Binding a loop-rich surface on a TlpA family disulfide reductase

A surface made largely of loops poses an awkward chemical problem: a binder must cover scattered hydrophobic side chains while accommodating the exposed backbone and charged groups between them. The target here was a TlpA family protein disulfide reductase from Intrasporangiaceae, possibly one domain of the full protein, and the binder was a helical miniprotein of 67 residues. All structures and binding effects described here were computed, and none was measured.

Target sequence: MQLIALSQRDQPLLISGTTLDGKAWSSDTARGKVLVLNVWGSWCAPCVKEAPVLQKVYAQTQRDKQPVAFMGMDMKESPESAAAFVRSRGITYPSLAFDGGKPMLGLNGKAPTVPATLVLDSRGRLASRVLGPVNESTLTGLIHDALLEHAQSSGQ

Starting binder: MTLEEFYEEAKENGSKYLLEGIQKQLKEKAPKDESLVERYWDLEEKLVKEGKSTDEILEELYELVNQ

Structure prediction before any mutation:
């Protein structure tokens, strides 16, 4: 787990691509929200194991109406295979298709493994990341810390 | 070796080449070479399927991006 202090954050990560159902998406649409990016594949056993944790945390953020967005980033499979996995596992947040790896460029090498979870602050800068599978307490804590920063910079 | 095993080894690999750095260079080079991104991901998958070592894969990816 890597934490990046606010004063040490790089330029915003600019991610764009096409969702599994064919819609254009850009990380600009998540500005003003904490953005959770999850790099995954259905062929990846630790990705499969962590998927219920990600969905649980996402659902909680939505029930609590927190300014949090999730976007999956599928690795090295067809959008049809990825969509089938998403449906079968009850995942309700969207994912970007692999699309020849084009969306992965926006990560600027910050997800050099699968799975990886990146938490971007409300300005789109990388605030923290977990390389490898993520657990509920870690993901909840990382989101909470980024939300506190957002509240402070907006004057609460 | 599987893709999963490759990524696990590359995550903490102490070799001369780090996958994070190579991917950062890929982003920097991609605007100047229209097919580079596709060739990069295809090469990675090919080498993993061929059973190359993690160090060999990282070296070949580095050479592709920096040629």
């Amino acid at each position: 787990m890597q934490l990046i202090a606010l004063s040490q954050r790089d330029q915003p990560l600019l991610i764009s691509g096409t969702t599994l159902d064919g819609k254009a998406w850009s990380s600009d649409t998540a500005r003003g929200k904490v953005l959770v990016l999850n790099v995954w594949g259905s062929w990846c056993a630790p990705c499969v194991k962590e998927a219920p944790v990600l969905q649980k945390v996402y659902a909680q953020t939505q029930r609590d109406k927190q300014p949090v967005a999730f976007m999956g980033m599928d690795m090295k499979e067809s959008p049809e295979s990825a969509a089938a996995f998403v449906r079968s596992r009850g995942i309700t947040y969207p994912s970007l298709a692999f699309d020849g790896g084009k969306p992965m460029l926006g990560l600027n090498g910050k997800a050099p493994t699968v799975p990886a979870t990146l938490v971007l602050d409300s300005r789109g800068r990388l605030a923290s990341r977990v390389l490898g599978p993520v657990n509920e307490s870690t993901l909840t804590g990382l989101i909470h810390d980024a939300l506190l920063e957002h509240a402070q910079s907006s004057g609460q | 070796m599987t893709l999963e095993e490759f990524y696990e080894e590359a995550k903490e690999n102490g070799s001369k080449y780090l996958l994070e750095g190579i991917q950062k260079q890929l982003k920097e080079k991609a605007p100047k070479d229209e097919s580079l991104v596709e060739r990069y991901w295809d090469l990675e998958e090919k080498l993993v399927k061929e059973g190359k070592s993690t160090d060999e894969i990282l070296e070949e990816l580095y050479e592709l991006v920096n040629q």

In the starting model, the binder's first helix lay across the target's Trp43, Thr113 and Val114. The second ran past target Pro112, Lys110 and Leu105. The third set Trp41 among target Met75, Lys76, Phe98, Gly101 and Met104, and paired Glu44 with Lys76. Each mutant was made from, and compared with, the best design so far, called the incumbent.

K16I was predicted to improve binding greatly. Lys16, in the binder's second helix, had made no steady contact, whereas isoleucine rested against the target's Pro112 and Leu131. A branched hydrocarbon suits these nonpolar neighbors, and covering them probably drove the gain. Contacts also shifted elsewhere: binder Lys24 and Ala30 reached target Asn108 and Leu105, respectively, while binder Tyr7 lost its touch on Met75 and its backbone hydrogen bond to Thr113. This mutant became the incumbent.

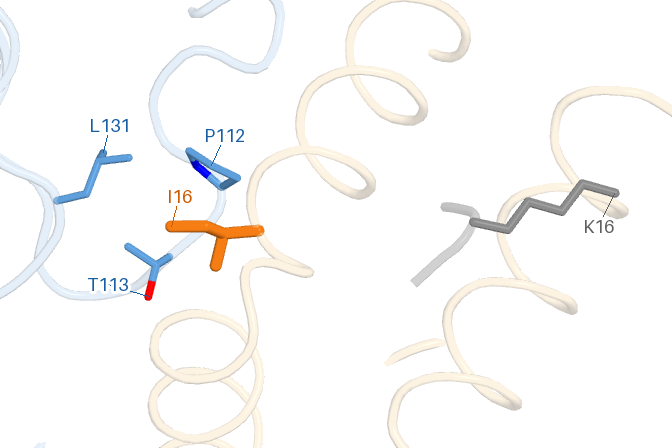
K16I beside target Pro112, Thr113 and Leu131, with the old binder laid onto the new pose, the old side chain gray, the new one orange and target residues blue. Throughout, dashed lines are the polar contacts of just the one model drawn; only those that persist from model to model count as bonds in the text.

For L19F+K27W, predicted affinity was far lower. In the incumbent's second helix, Leu19 had only grazed target Pro112, and Lys27 had lain against Leu105. The mutant could not be placed reliably on the target, leaving no new contacts to interpret. The added aromatic bulk may have been hard to accommodate, but neither swap could be blamed alone.

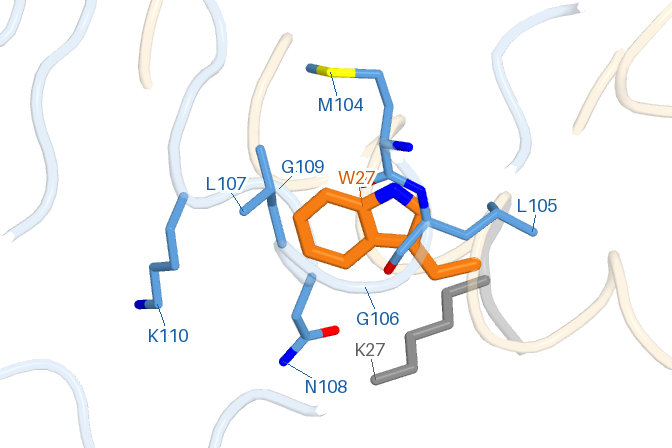
K27W near target Leu105, Asn108 and Lys110, with the mutant laid onto the incumbent's pose.

L3M+K27W was predicted to impair binding. Methionine in the first helix kept Leu3's contacts with target Trp43 and Lys76, and Trp27 reached Asn108 as well as Leu105. Binder Trp41 also gained a backbone hydrogen bond to Lys76. These contacts did not explain the decline, and although both mutants carrying Trp27 fared poorly, that swap was never tested by itself.

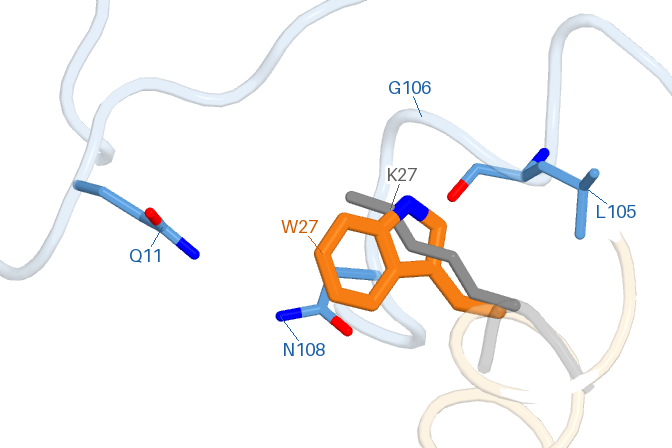
K27W with target Leu105, Gly106 and Asn108.

Predicted affinity also fell with L26A. Leu26 in the second helix had pressed against the target's Leu105, which the short alanine could scarcely reach. Binder Gln23 picked up Gly109, but Lys24 lost Asn108 and Val37 lost Gly101. The likely cost was poorer hydrophobic cover for Leu105 and a looser fit around it.

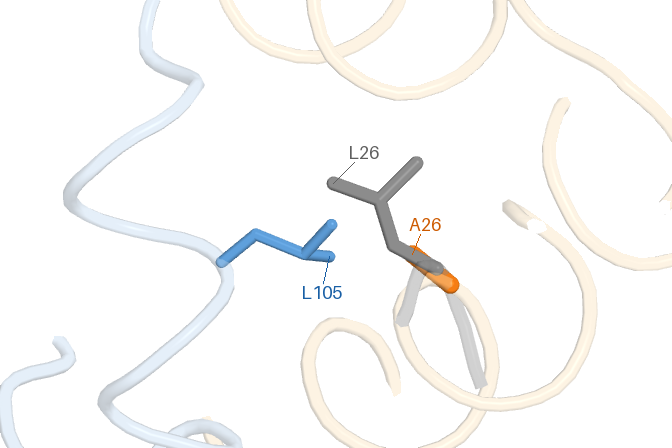
L26A opposite target Leu105.

L26Y+E44M was predicted to impair binding severely, and no dependable model of the complex emerged. The pair put a larger, hydroxyl-bearing ring where leucine had met target Leu105, and removed the third-helix carboxylate that had formed a salt bridge with target Lys76. Crowding, the lost charge pair or both could have been responsible.

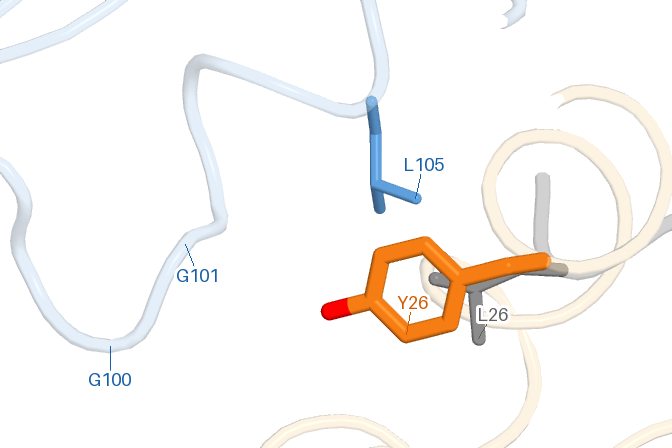
L26Y near target Gly100, Gly101 and Leu105, with the mutant laid onto the incumbent's pose.

With V37K, predicted affinity dropped sharply. Val37 in the third helix had fitted against the target's Gly101 and Leu105, and the lysine mutant's position on the target was uncertain. Glycine lets a neighbor approach the backbone closely, so a long, charged side chain probably found neither room nor a compensating partner there.

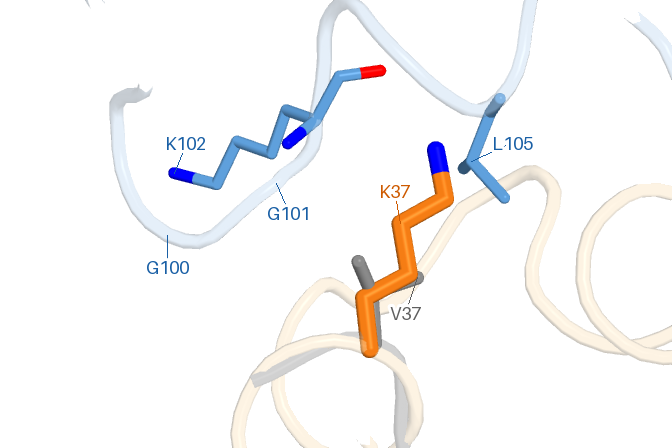
V37K near target Gly101, Lys102 and Leu105, with the mutant laid onto the incumbent's pose.

E4A left predicted affinity essentially unchanged. Glu4 in the first helix had touched target Trp43, Ala45 and Pro46 and hydrogen-bonded to the backbone of Ala45. Alanine kept only Trp43, while binder Tyr7 regained its backbone hydrogen bond to Thr113. Glutamate's hydrogen bond may have been worth little, as is common where water competes, or its loss may have been offset. The incumbent kept Glu4.

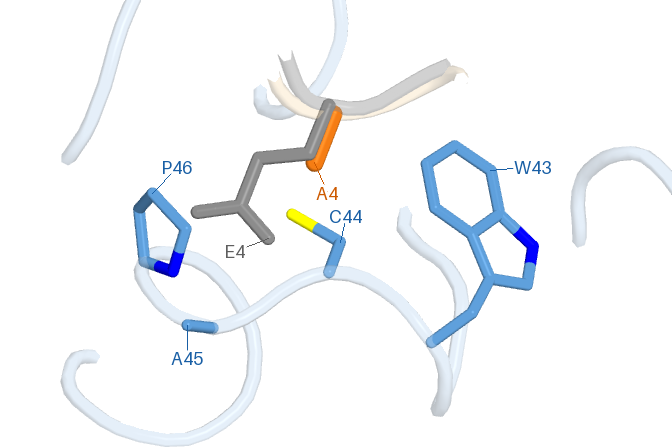
E4A beside target Trp43, Ala45 and Pro46.

E20P was predicted to impair binding heavily. From the second helix, Glu20 had lain along target Gly109 and Pro112 and formed salt bridges with Lys110 and Arg129. Proline retained only the Pro112 contact. Binder Lys27 gained a hydrogen bond to Asn108, but Lys24 and Ala30 lost their holds on the target. The missing charge pairs were a likely cause, perhaps compounded by proline's tendency to distort a helix.

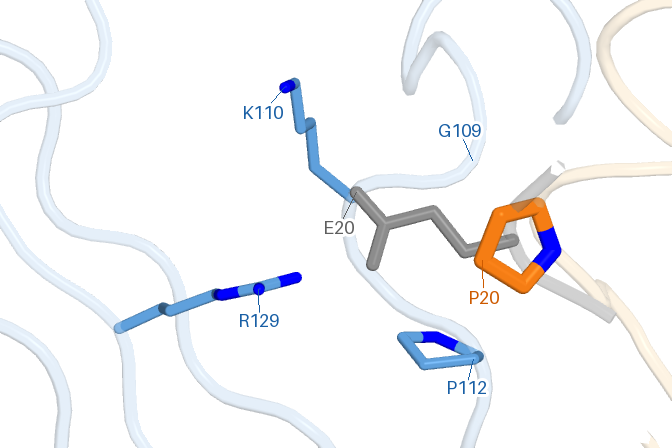
E20P with target Gly109, Lys110, Pro112 and Arg129.

Y7V gave a much lower predicted affinity. The ring of Tyr7 in the first helix had spanned target Trp43, Thr113 and Val114, whereas valine reached only Thr113. The neighboring binder residues rearranged, with Leu3 trading Lys76 for Val114, Glu4 leaving Ala45, and Lys11 hydrogen-bonding to the backbone of Leu131. A small hydrophobic group apparently could not replace the broad aromatic surface.

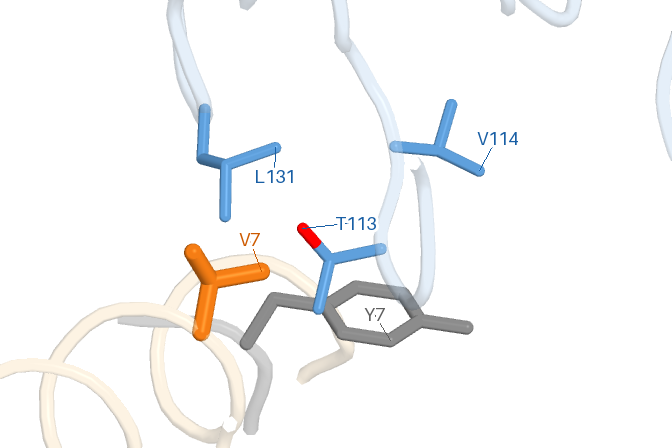
Y7V near target Thr113, Val114 and Leu131, with the old binder laid onto the new pose.

Y7S was predicted to impair binding too, though less severely. Serine also lost the ring's contact with target Trp43, but it touched Thr113 and hydrogen-bonded to the backbone of Val114. That bond, which valine's side chain cannot make, may have softened the loss. Both swaps suggested that this position needed the reach of a large ring.

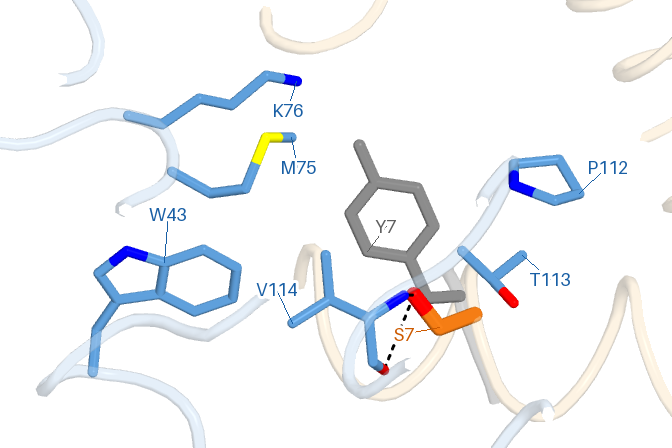
Y7S among target Trp43, Thr113 and Val114.

Predicted affinity was far lower for L3F. Phenylalanine met the same target residues as leucine, Trp43 and Lys76, so the differences lay elsewhere. Binder Tyr7 lost Trp43, Glu20 lost Pro112 and Ala30 lost Leu105, although Leu19 and Lys27 found new contacts. The rigid ring may have displaced Tyr7 and shifted the whole binder.

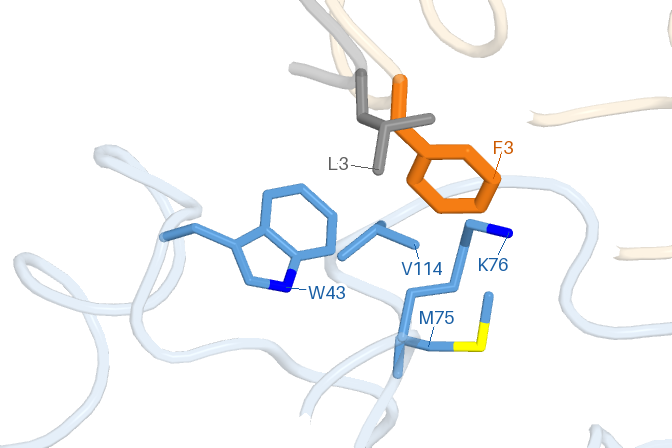
L3F with target Trp43, Met75, Lys76 and Val114.

E20I was predicted to impair binding drastically, and the model settled on no trustworthy arrangement. Isoleucine could in principle have covered target Pro112, but it offered nothing to Lys110 and Arg129. Since it lacks proline's backbone constraint, the result pointed to the lost carboxylate as the problem the two swaps shared.

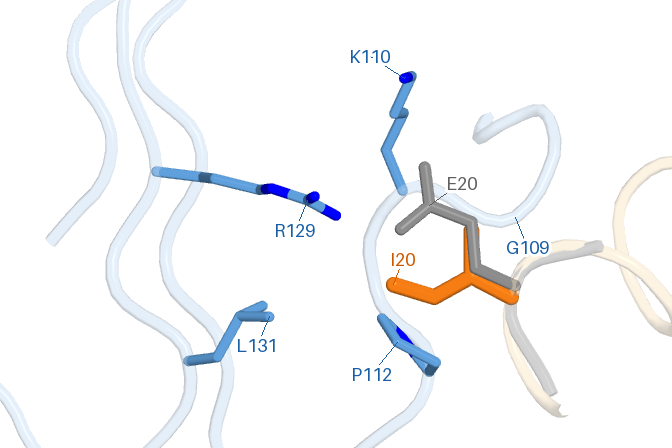
E20I near target Lys110, Pro112 and Arg129, with the mutant laid onto the incumbent's pose.

E4F lowered predicted affinity. Phenylalanine touched target Pro46 but gave up glutamate's contacts with Trp43 and Ala45, including the hydrogen bond, and binder Ala30 slipped off Leu105. Alanine had shed that same bond without penalty, so an ill-fitting ring or the loss of Trp43 was the more plausible explanation.

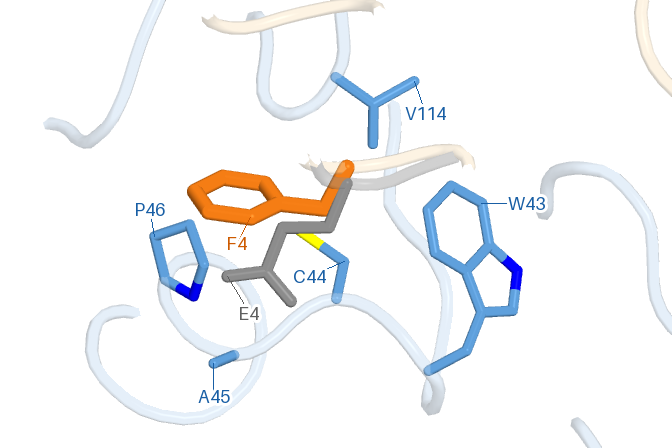
E4F beside target Trp43, Ala45 and Pro46.

E4N+I16L made no appreciable difference to predicted affinity. Asn4, like alanine, touched only target Trp43. Leu16 preserved isoleucine's contacts with Pro112 and Leu131 and added Thr113. Unless opposing effects cancelled, position 4 tolerated another small residue and position 16 another branched hydrocarbon. Neither swap was carried forward.

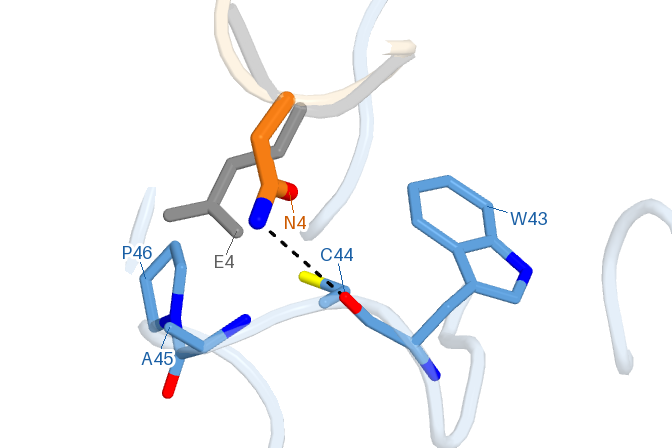
E4N with target Trp43, Ala45 and Pro46.

For E20K, predicted affinity fell steeply, and the complex could not be modelled with any certainty. The swap put a positive charge where glutamate had paired with target Lys110 and Arg129, presumably turning attraction into repulsion. Proline, isoleucine and lysine differ widely, yet all lacked the negative charge and all came with large predicted losses.

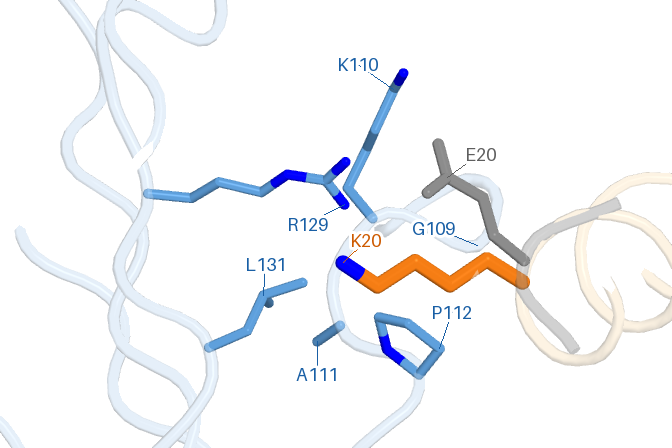
E20K near target Lys110, Pro112 and Arg129, with the mutant laid onto the incumbent's pose.

E38Y was predicted to leave binding about where it was. Glu38 in the third helix had only brushed target Gly100, while tyrosine lay against both Gly100 and Lys102. The added contact brought no evident benefit, perhaps because it was peripheral and still exposed to water. The incumbent stayed in place.

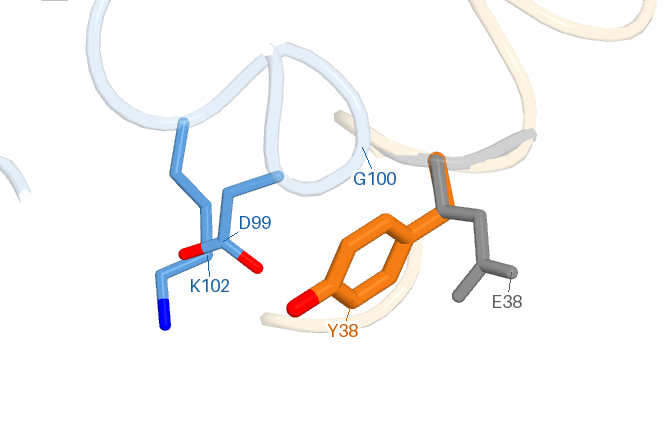
E38Y near target Asp99, Gly100 and Lys102.

K11L+K24E was predicted to improve binding. Lys11 in the first helix had skimmed target Leu131, Gly132 and Pro133, whereas leucine settled against Leu131. In the second helix, Lys24 had touched Asn108 while sitting close to the like charge of target Lys110. Glutamate kept Asn108 and formed a salt bridge with Lys110, and binder Gln23 gained contact with Gly109. Both swaps suited their surroundings, but their contributions could not be separated. This mutant became the incumbent.

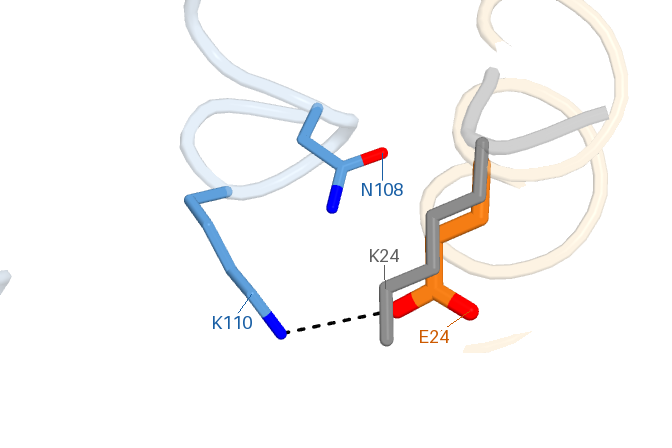
K24E with target Asn108 and Lys110.

The best design overall was therefore K11L+K16I+K24E, with a confidently modelled interface and a predicted affinity far higher than that of the starting binder.

Final binder: MTLEEFYEEALENGSIYLLEGIQEQLKEKAPKDESLVERYWDLEEKLVKEGKSTDEILEELYELVNQ

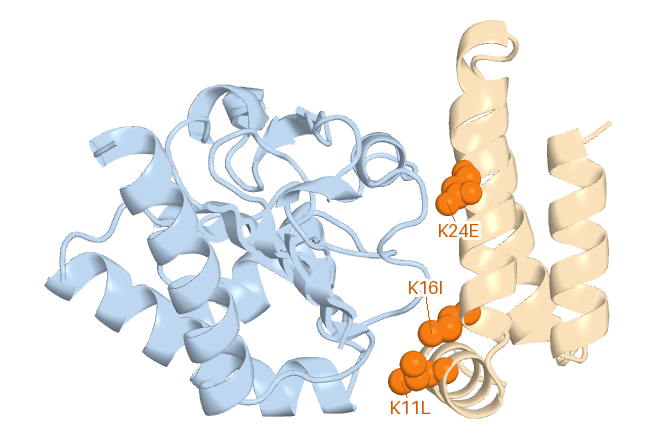
The whole final complex, with the target pale blue, the binder pale orange and the side chains that differ from the start shown as orange spheres.

The predictions favored branched hydrophobic side chains over the target's Pro112 and Leu131. The clearest evidence was Ile16 in the binder, with leucine apparently acceptable there and Leu11 supported as part of a pair. Facing target Lys110 and Arg129, they favored negative charge, above all Glu20 and probably Glu24. Around target Trp43 they favored the aromatic Tyr7 beside Leu3, and around Leu105, the aliphatic Leu26 and compact Val37. Binder Trp41 and Glu44 engaged the region around target Lys76 in the final model, but Trp41 was never varied and Glu44 was changed only alongside another swap.

The predictions argued against removing or reversing the charge at binder position 20, shrinking positions 7 or 26, and putting lysine at 37. Position 4 tolerated small residues, and 38 accepted tyrosine without gain. Otherwise, added aromatic bulk fared poorly, alone at positions 3 and 4 and within pairs at 19, 26 and 27. On this surface, the models favored side chains matched in size and charge to their neighbors over those that merely touched more of the target.